This site on the DUF4376 domain-containing protein of Laribacter hongkongensis poses a problem of mixed chemistry. Its helices, strands and loops put hydrophobic side chains beside acidic groups and exposed backbone, so a binder has to cover greasy surface while finding partners for the polar atoms it takes out of water.

Target: MSGNVFRVILDTRDGRLSRVISETPYLETIECPANVFESPHDYRFVNGQFIYIANDPENIRQIKADLLAMLPHWENSERAAGIKHAGQRWLTTPLALQDIRDVLLAGAVPNEQWATADCQIVPMTLPELQSLWQAITARGAQIYQRRLQMEQQIADMSREQLEAFVPGWPEGSM

Starting 69-residue minibinder: MDIHKVVEELIEENPDLSEDDDEAVERVFRERFIKELLEERGEEAVYLTRKDEKLKRFALKFFRRRLRQ

Computed backbone of the complex, before any changes:
């Protein structure tokens, strides 16, 4: 009655499987059951068969390594995402942080004004910029501590937890 | 890939994009994510590794958060 209507990309070098994300007639694909299509990374194609590998120790180690490699991306994104302080939102991109450091080093805020994250020019005294910098560094410490916490959490997670995990703040925190 | 830069560019390029339009948000993001991967890899055809799928989920979550701000 029914046949296989799903296809996955096969890496013939090692039997790895993936779903297509862009169409090309030259990708090597094979027909597969729905369960393989839904979770191709849980299988390998070996000797004409789809072998379930999701709980293999090496696969679990690789999932952990992949998540750990994402944590610097999460950290960089959080640091650059801006900060709310004193009723305003401020840029915290690397260039914005360098501008703040330069002004604090110089000891004077040009024209006693500063741009908000949405490009509004507002009054800004040196003590107010110092207060903003203190908030920025406190948040940076929180971001770093959260990255370390996620590293510990990832080490202890089951495969099911690893599959669901996306780097981020704990629920009810922040 | 610089997630913050990509997200800010998407917002700038799509000023009418509403966070409530889930289909448009996912489509705009997915198209850009694929483009970024192809440029990084120098490949004409792409598949997502498990690492890529995790990165995509993280980056989309970040994009949705930024749209709400």
């Amino acid at each position: 009655m029914s046949g296989n209507v799903f296809r996955v990309i096969l890496d013939t070098r090692d039997g790895r499987l993936s779903r297509v994300i862009s169409e090309t007639p030259y990708l090597e694909t094979i027909e597969c059951p729905a369960n393989v299509f839904e979770s191709p990374h849980d299988y390998r194609f070996v000797n004409g068969q789809f072998i379930y590998i999701a709980n293999d120790p090496e696969n679990i180690r690789q999932i952990k390594a992949d998540l750990l490699a994402m944590l610097p991306h999460w950290e960089n994104s959080e640091r650059a995402a801006g900060i709310k302080h004193a009723g305003q939102r401020w840029l915290t991109t690397p260039l914005a942080l360098q501008d703040i450091r330069d002004v604090l080093l110089a000891g004077a805020v040009p024209n006693e004004q500063w741009a908000t994250a949405d490009c509004q020019i507002v009054p800004m005294t040196l003590p107010e910029l110092q207060s903003l910098w203190q908030a920025i560094t406190a948040r940076g410490a929180q971001i770093y501590q959260r990255r370390l916490q996620m590293e510990q959490q990832i080490a202890d997670m089951s495969r099911e937890q690893l599959e669901a995990f996306v780097p981020g703040w704990p629920e009810g925190s922040m | 890939m610089d997630i913050h830069k990509v997200v800010e560019e998407l917002i700038e390029e799509n000023p009418d994009l509403s966070e409530d339009d889930d289909e448009a948000v996912e489509r705009v993001f997915r198209e850009r994510f694929i483009k970024e991967l192809l440029e990084e890899r120098g490949e004409e055809a792409v598949y997502l590794t498990r690492k890529d799928e995790k990165l995509k989920r993280f980056a989309l979550k970040f994009f949705r958060r930024r749209l709400r701000q």

All structures and binding outcomes here are computed predictions, not measurements.

Initially, the loop before the binder's third helix lies against target Ile9, Ser18 and Ile21. That helix runs past target Asp66, Met70 and Trp74, with the target's Glu163 loop alongside.

## Ile3His and Arg50Ser

Ile3His with Arg50Ser scores far below the starting design. Binder Arg50, early in helix 3, forms salt bridges with target Asp42 and Glu163, hydrogen bonds to the His41 backbone and rests against Ile63. Binder Ile3 only grazes the target. Serine lacks arginine's reach and charge, making it the likelier culprit, though the variant has no reliable pose to inspect.

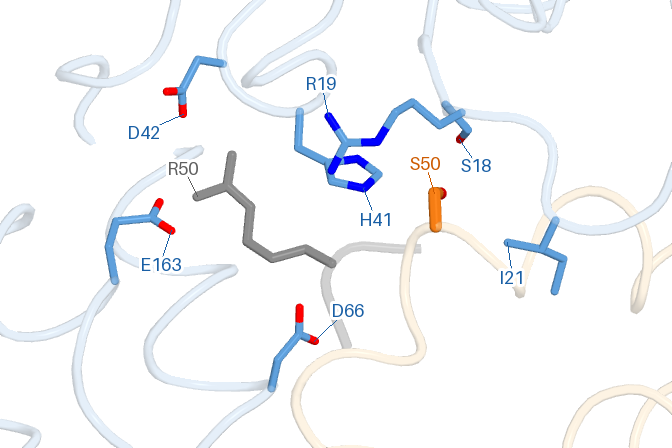
Arg50Ser laid onto the earlier pose near target His41, Asp42 and Glu163, with the old side chain gray, the new one orange and target residues blue. The close-ups each come from a single predicted structure, whose polar contacts are dashed; some don't hold up in repeat predictions, and the text doesn't count them.

## Arg50Met and Lys54His

Pairing Arg50Met with Lys54His also lands far below the start, and the model cannot place the binder with confidence. Methionine keeps much of arginine's length but cannot form salt bridges. Histidine replaces a lysine that lies across target Leu67 and Met70 and hydrogen bonds to the backbone of Leu162, Glu163 and Phe165. Either change could be responsible.

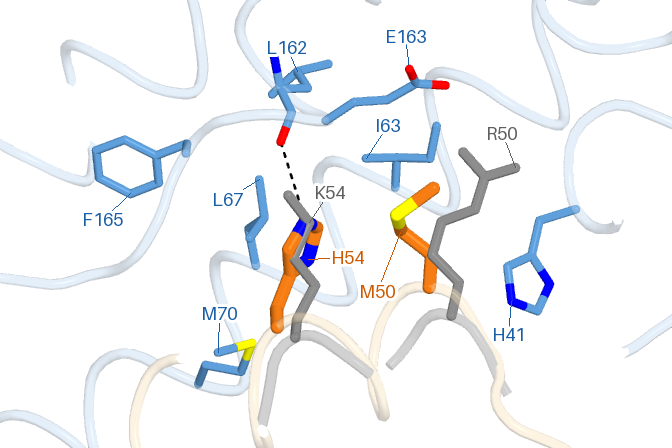
Arg50Met and Lys54His among target His41, Ile63, Leu67, Met70 and Glu163.

## Lys51Glu and Leu55Ile

The variant carrying Lys51Glu and Leu55Ile scores far below the start. In helix 3, Lys51 lies against target Asp66, while Leu55 just brushes target Met70. Glutamate might repel the aspartate, and β-branched isoleucine suits a helix less well than leucine, but no dependable pose emerges to test either idea.

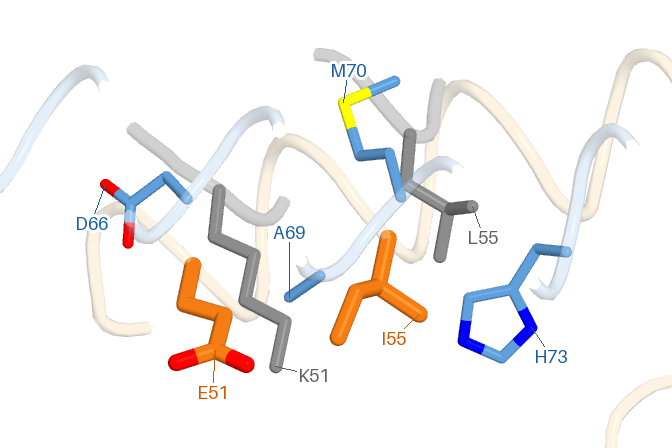
Lys51Glu and Leu55Ile beside target Asp66, Met70 and His73.

## Phe62Leu

On its own, Phe62Leu scores below the start. The ring, late in helix 3, spans target Ser77 and Ala81, whereas leucine reaches only Ser77. The smaller side chain probably covers this patch less well, and a new contact between binder Phe58 and target Pro167 does not make up for it.

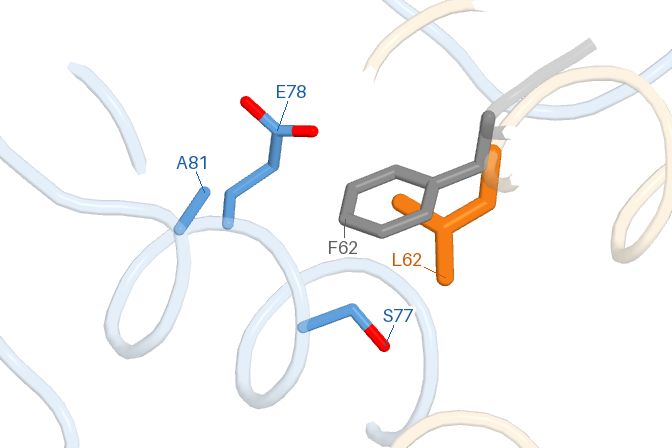
Phe62Leu facing target Ser77, Glu78 and Ala81.

## Ala45Val and Val46Ser

Together, Ala45Val and Val46Ser score above the start and become the best design so far. Binder loop position 45 trades packing against target Thr24 and Leu27 for a backbone hydrogen bond to Ser22. Position 46 keeps its backbone pairing with target Ile21 but now leans on Thr24. The loop may sit more comfortably, though the credit cannot be divided.

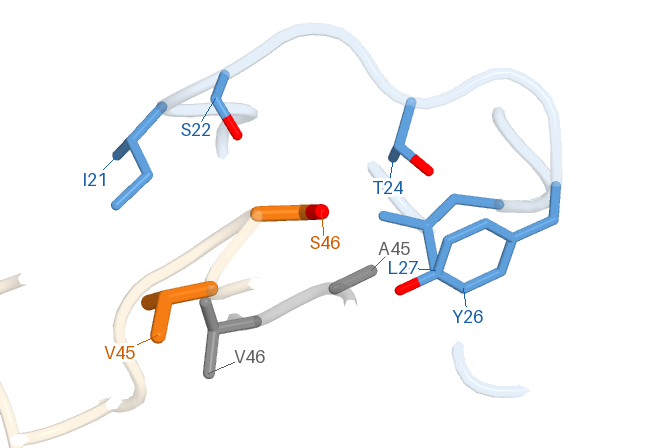
Ala45Val and Val46Ser along target Ile21, Ser22, Thr24 and Leu27.

## Ser46Asn and Tyr47Lys

Adding Ser46Asn and Tyr47Lys puts the score below the best design so far. Asparagine gains a hydrogen bond to target Ser22, and lysine still touches target Ile9 and Ser18, but a flexible, charged chain is probably a poor substitute for a ring there. Farther off, binder Lys54 loses its hydrogen bond to target Phe165.

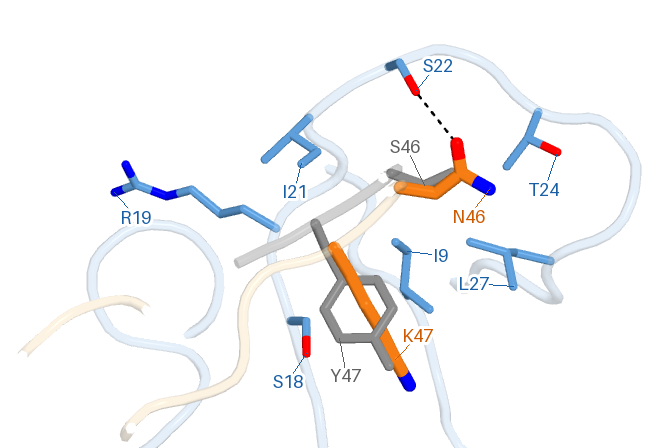
Ser46Asn and Tyr47Lys near target Ile9, Ser18, Ile21 and Ser22.

## Leu48Ser

Leu48Ser scores below the best design so far. This loop leucine nestles against target Ile21, and serine gives that up while gaining a backbone pairing with target Arg19. Hydrophobic cover for the isoleucine seems to be worth more than the added hydrogen bond.

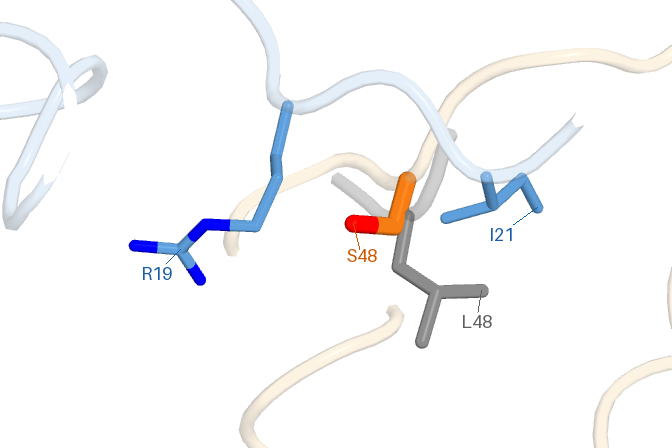
Leu48Ser next to target Arg19 and Ile21.

## Ile3Tyr and Tyr47Phe

With Ile3Tyr and Tyr47Phe, the score falls far below the best design so far. Binder Phe47 keeps the tyrosine's partners and adds target Leu27. From helix 1, Tyr3 settles onto target Ser77 as binder Phe62 leaves it. The two rings may compete, or the lost hydroxyl may matter, but the contacts hardly explain so large a drop.

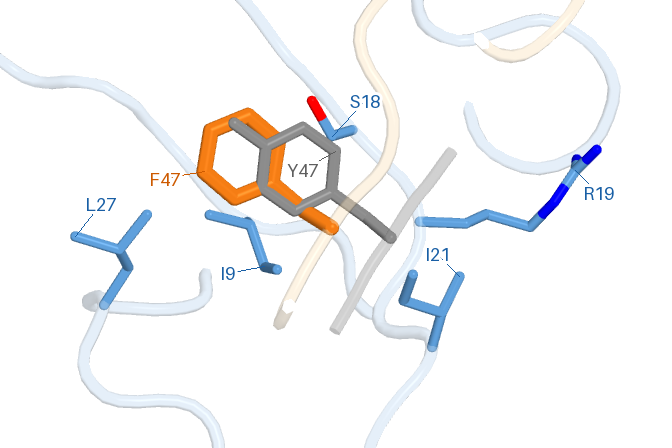
Tyr47Phe against target Ile9, Ser18 and Leu27.

## Leu55Ala and Phe62Tyr

Leu55Ala plus Phe62Tyr scores far below the best design so far. Like leucine earlier, tyrosine at binder position 62 keeps target Ser77 but loses Ala81. Position 55 only skims target Met70 either way, so any cost of alanine may lie in the binder's own packing.

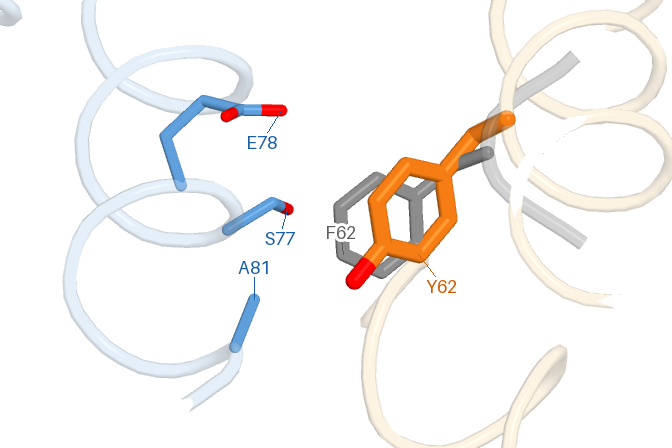
Phe62Tyr beside target Ser77, Glu78 and Ala81.

## Leu48Ala and Arg65Thr

Combining Leu48Ala and Arg65Thr gives a score far below the best design so far, with no trustworthy pose. Binder Leu48 covers target Ile21, while Arg65, near the end of helix 3, pairs with target Glu78 and touches Met174. Shortening both plausibly loosens two widely separated anchors at once.

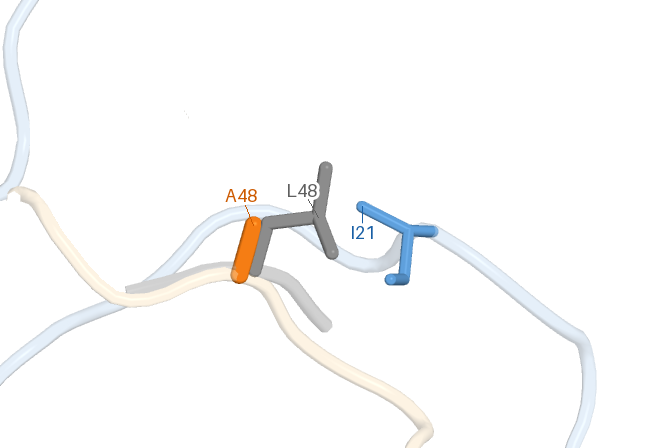
Leu48Ala with target Ile21.

## Phe58Leu

Phe58Leu scores above the best design so far and is carried forward. From the middle of helix 3, leucine keeps the ring's contacts with target Met70 and Trp74 and adds Val166 and Pro167. Binder Lys61 gains a hydrogen bond to the target Pro167 backbone, and binder Phe62 exchanges target Ala81 for Trp74. A smaller hydrophobe apparently lets the helix seat better.

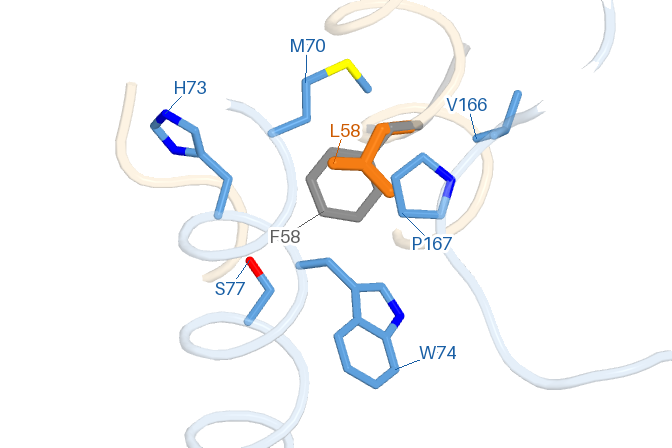
Phe58Leu among target Met70, Trp74, Val166 and Pro167.

## Val28Ile

Val28Ile scores about level with the best design so far and is not kept. Neither side chain at this helix 2 position makes lasting contact with the target, which fits the lack of effect.

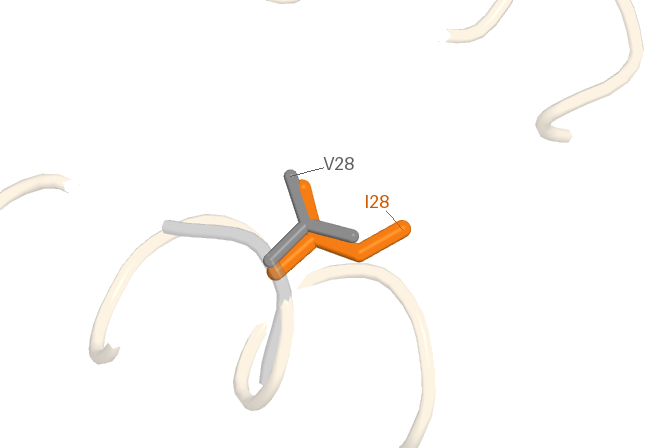
Val28Ile, with no target residue near enough to draw.

## Lys51Val and Glu53Gln

The pair Lys51Val and Glu53Gln scores far below the best design so far. Binder Val51 still meets target Asp66, and Gln53 barely reaches target Arg19, where glutamate had no stable partner. However, the whole binder shifts, and its loop loses both the backbone pairing with target Ile21 and the packing against Ile9 and Ser18. That displacement is the likely cost.

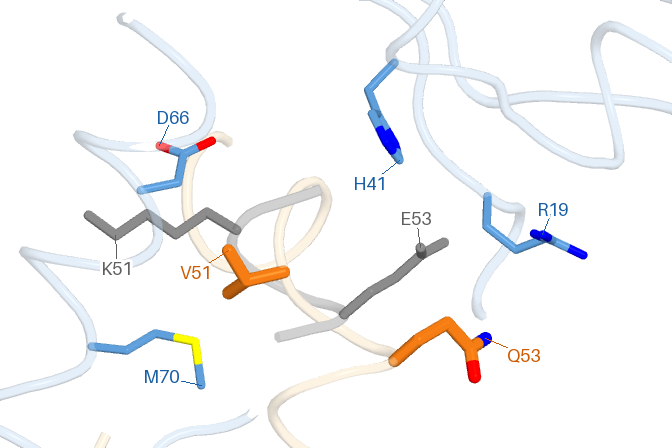
Lys51Val and Glu53Gln near target Arg19, His41, Asp66 and Met70.

## Glu44Leu and Tyr47Gln

Glu44Leu with Tyr47Gln comes in far below the best design so far. Leucine loses the loop glutamate's glancing contacts around target Thr24. Glutamine stays on target Ile9 and Ser18 and even hydrogen bonds to the serine. Lost aromatic surface may contribute, but cannot be the whole story at this position, since the phenylalanine variant also fares badly.

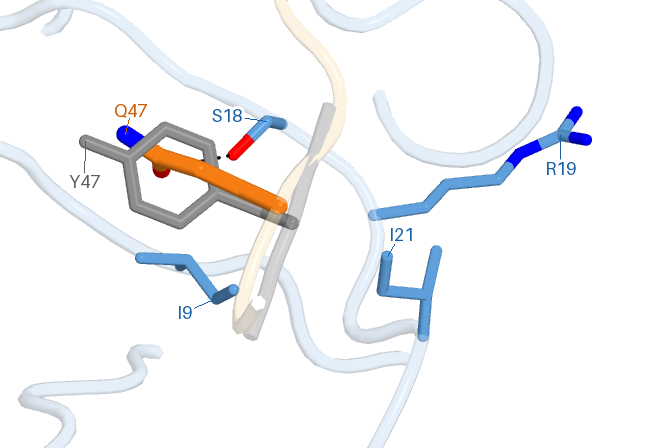
Tyr47Gln facing target Ile9 and Ser18.

## Asp16Gly and Lys54Leu

Asp16Gly and Lys54Leu lift the score above the best design so far, and both are kept. Binder Leu54 gives up the lysine's hydrogen bonds to target backbone and lies against target Asp66, Leu67 and Met70. Binder Lys51 and Leu55 close onto that methionine as Leu58 leaves it. Leucine may cover the patch without the cost of desolvating a charge, although Gly16, in a loop with no steady target contact, could also contribute.

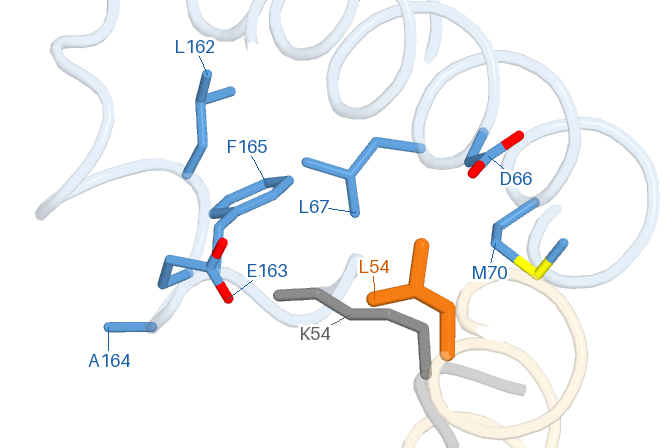
Lys54Leu among target Asp66, Leu67, Met70 and Glu163.

## Val45Ile and Leu58Met

A variant with Val45Ile and Leu58Met scores below the best design so far. Binder Val45 by now only brushes the target, and isoleucine restores the backbone hydrogen bond to target Ser22. Methionine keeps leucine's contacts with target His73, Trp74 and Pro167 and adds Met70. These gains leave the decline unexplained.

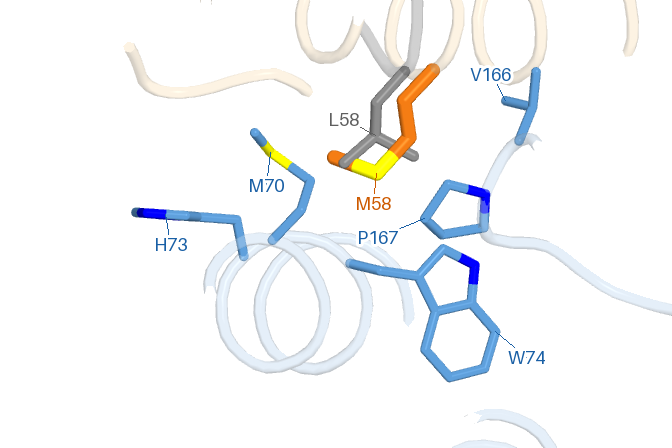
Leu58Met beside target Met70, His73, Trp74 and Pro167.

## Arg57Pro and Leu58Ile

Arg57Pro and Leu58Ile send the score far below the best design so far. Proline keeps contact with target Val166 but loses arginine's hydrogen bonds to the backbone of Glu163 and Ala164. Isoleucine swaps target His73 for Met70. Proline, which has no amide hydrogen, probably also strains helix 3, especially beside a β-branched residue.

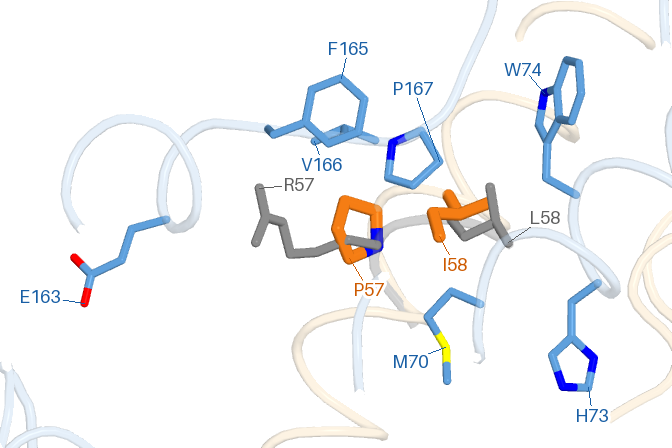
Arg57Pro and Leu58Ile near target Met70, Trp74, Glu163 and Val166.

## Arg30Glu and Lys51Pro

Arg30Glu with Lys51Pro scores roughly even with the best design so far and is not adopted. In helix 2, position 30 loses only a faint touch on target Ile21. Binder Pro51 keeps target Asp66 and lets go of Met70. Proline is probably tolerated because it falls near the start of helix 3, and a positive charge here appears dispensable.

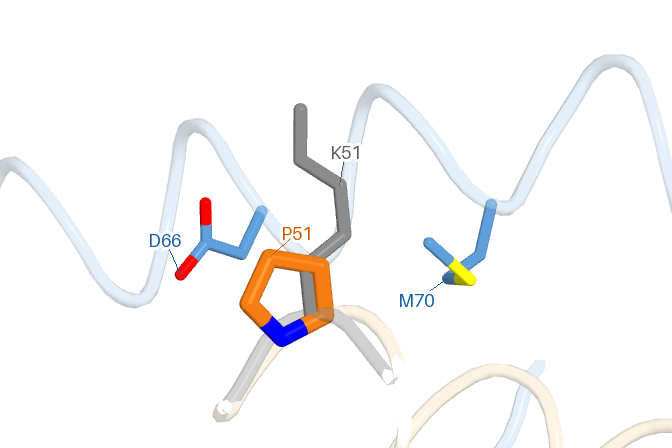
Lys51Pro next to target Asp66 and Met70.

## The overall best design

The best design carries Asp16Gly, Ala45Val, Val46Ser, Lys54Leu and Phe58Leu. It scores far above the start, and its interface is predicted with confidence.

Final sequence: MDIHKVVEELIEENPGLSEDDDEAVERVFRERFIKELLEERGEEVSYLTRKDELLKRLALKFFRRRLRQ

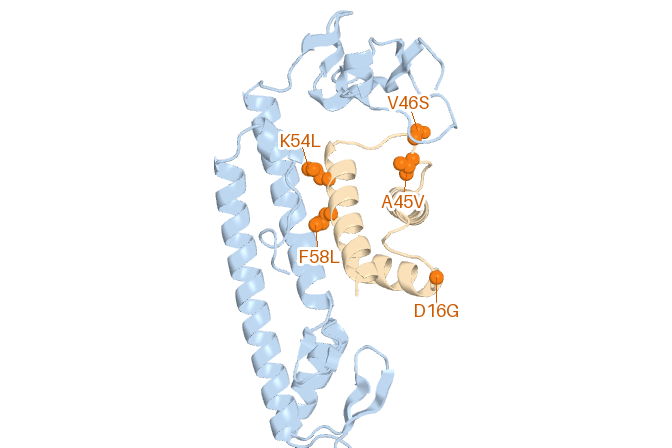
The whole final complex, with the target pale blue, the binder pale orange and side chains that differ from the start as orange spheres.

## What this target wants

The predictions favor a helix with a compact hydrophobic center. Leucine at binder position 58, against target Trp74 and Pro167, is the one gain shown in isolation. Leucine also appears to suit position 54, over target Leu67 and Met70, while position 62 does best as phenylalanine by target Ser77. Arginines supply polar anchors: binder Arg50 to target His41 and Glu163, Arg57 to the backbone of target Glu163 and Ala164, and Arg65 to target Glu78. Their support comes only from double mutations.

In the binder loop, the favored arrangement is Val45 with Ser46, whose backbone pairs with target Ile21, then tyrosine at 47 over target Ile9 and Ser18, and leucine at 48 covering target Ile21.

The predictions argue against replacing those arginines, shrinking Leu48, substituting Tyr47 or Phe62, or putting proline in the middle of helix 3. Extra contacts alone are a poor guide to predicted binding, since several variants gain a hydrogen bond and still score lower.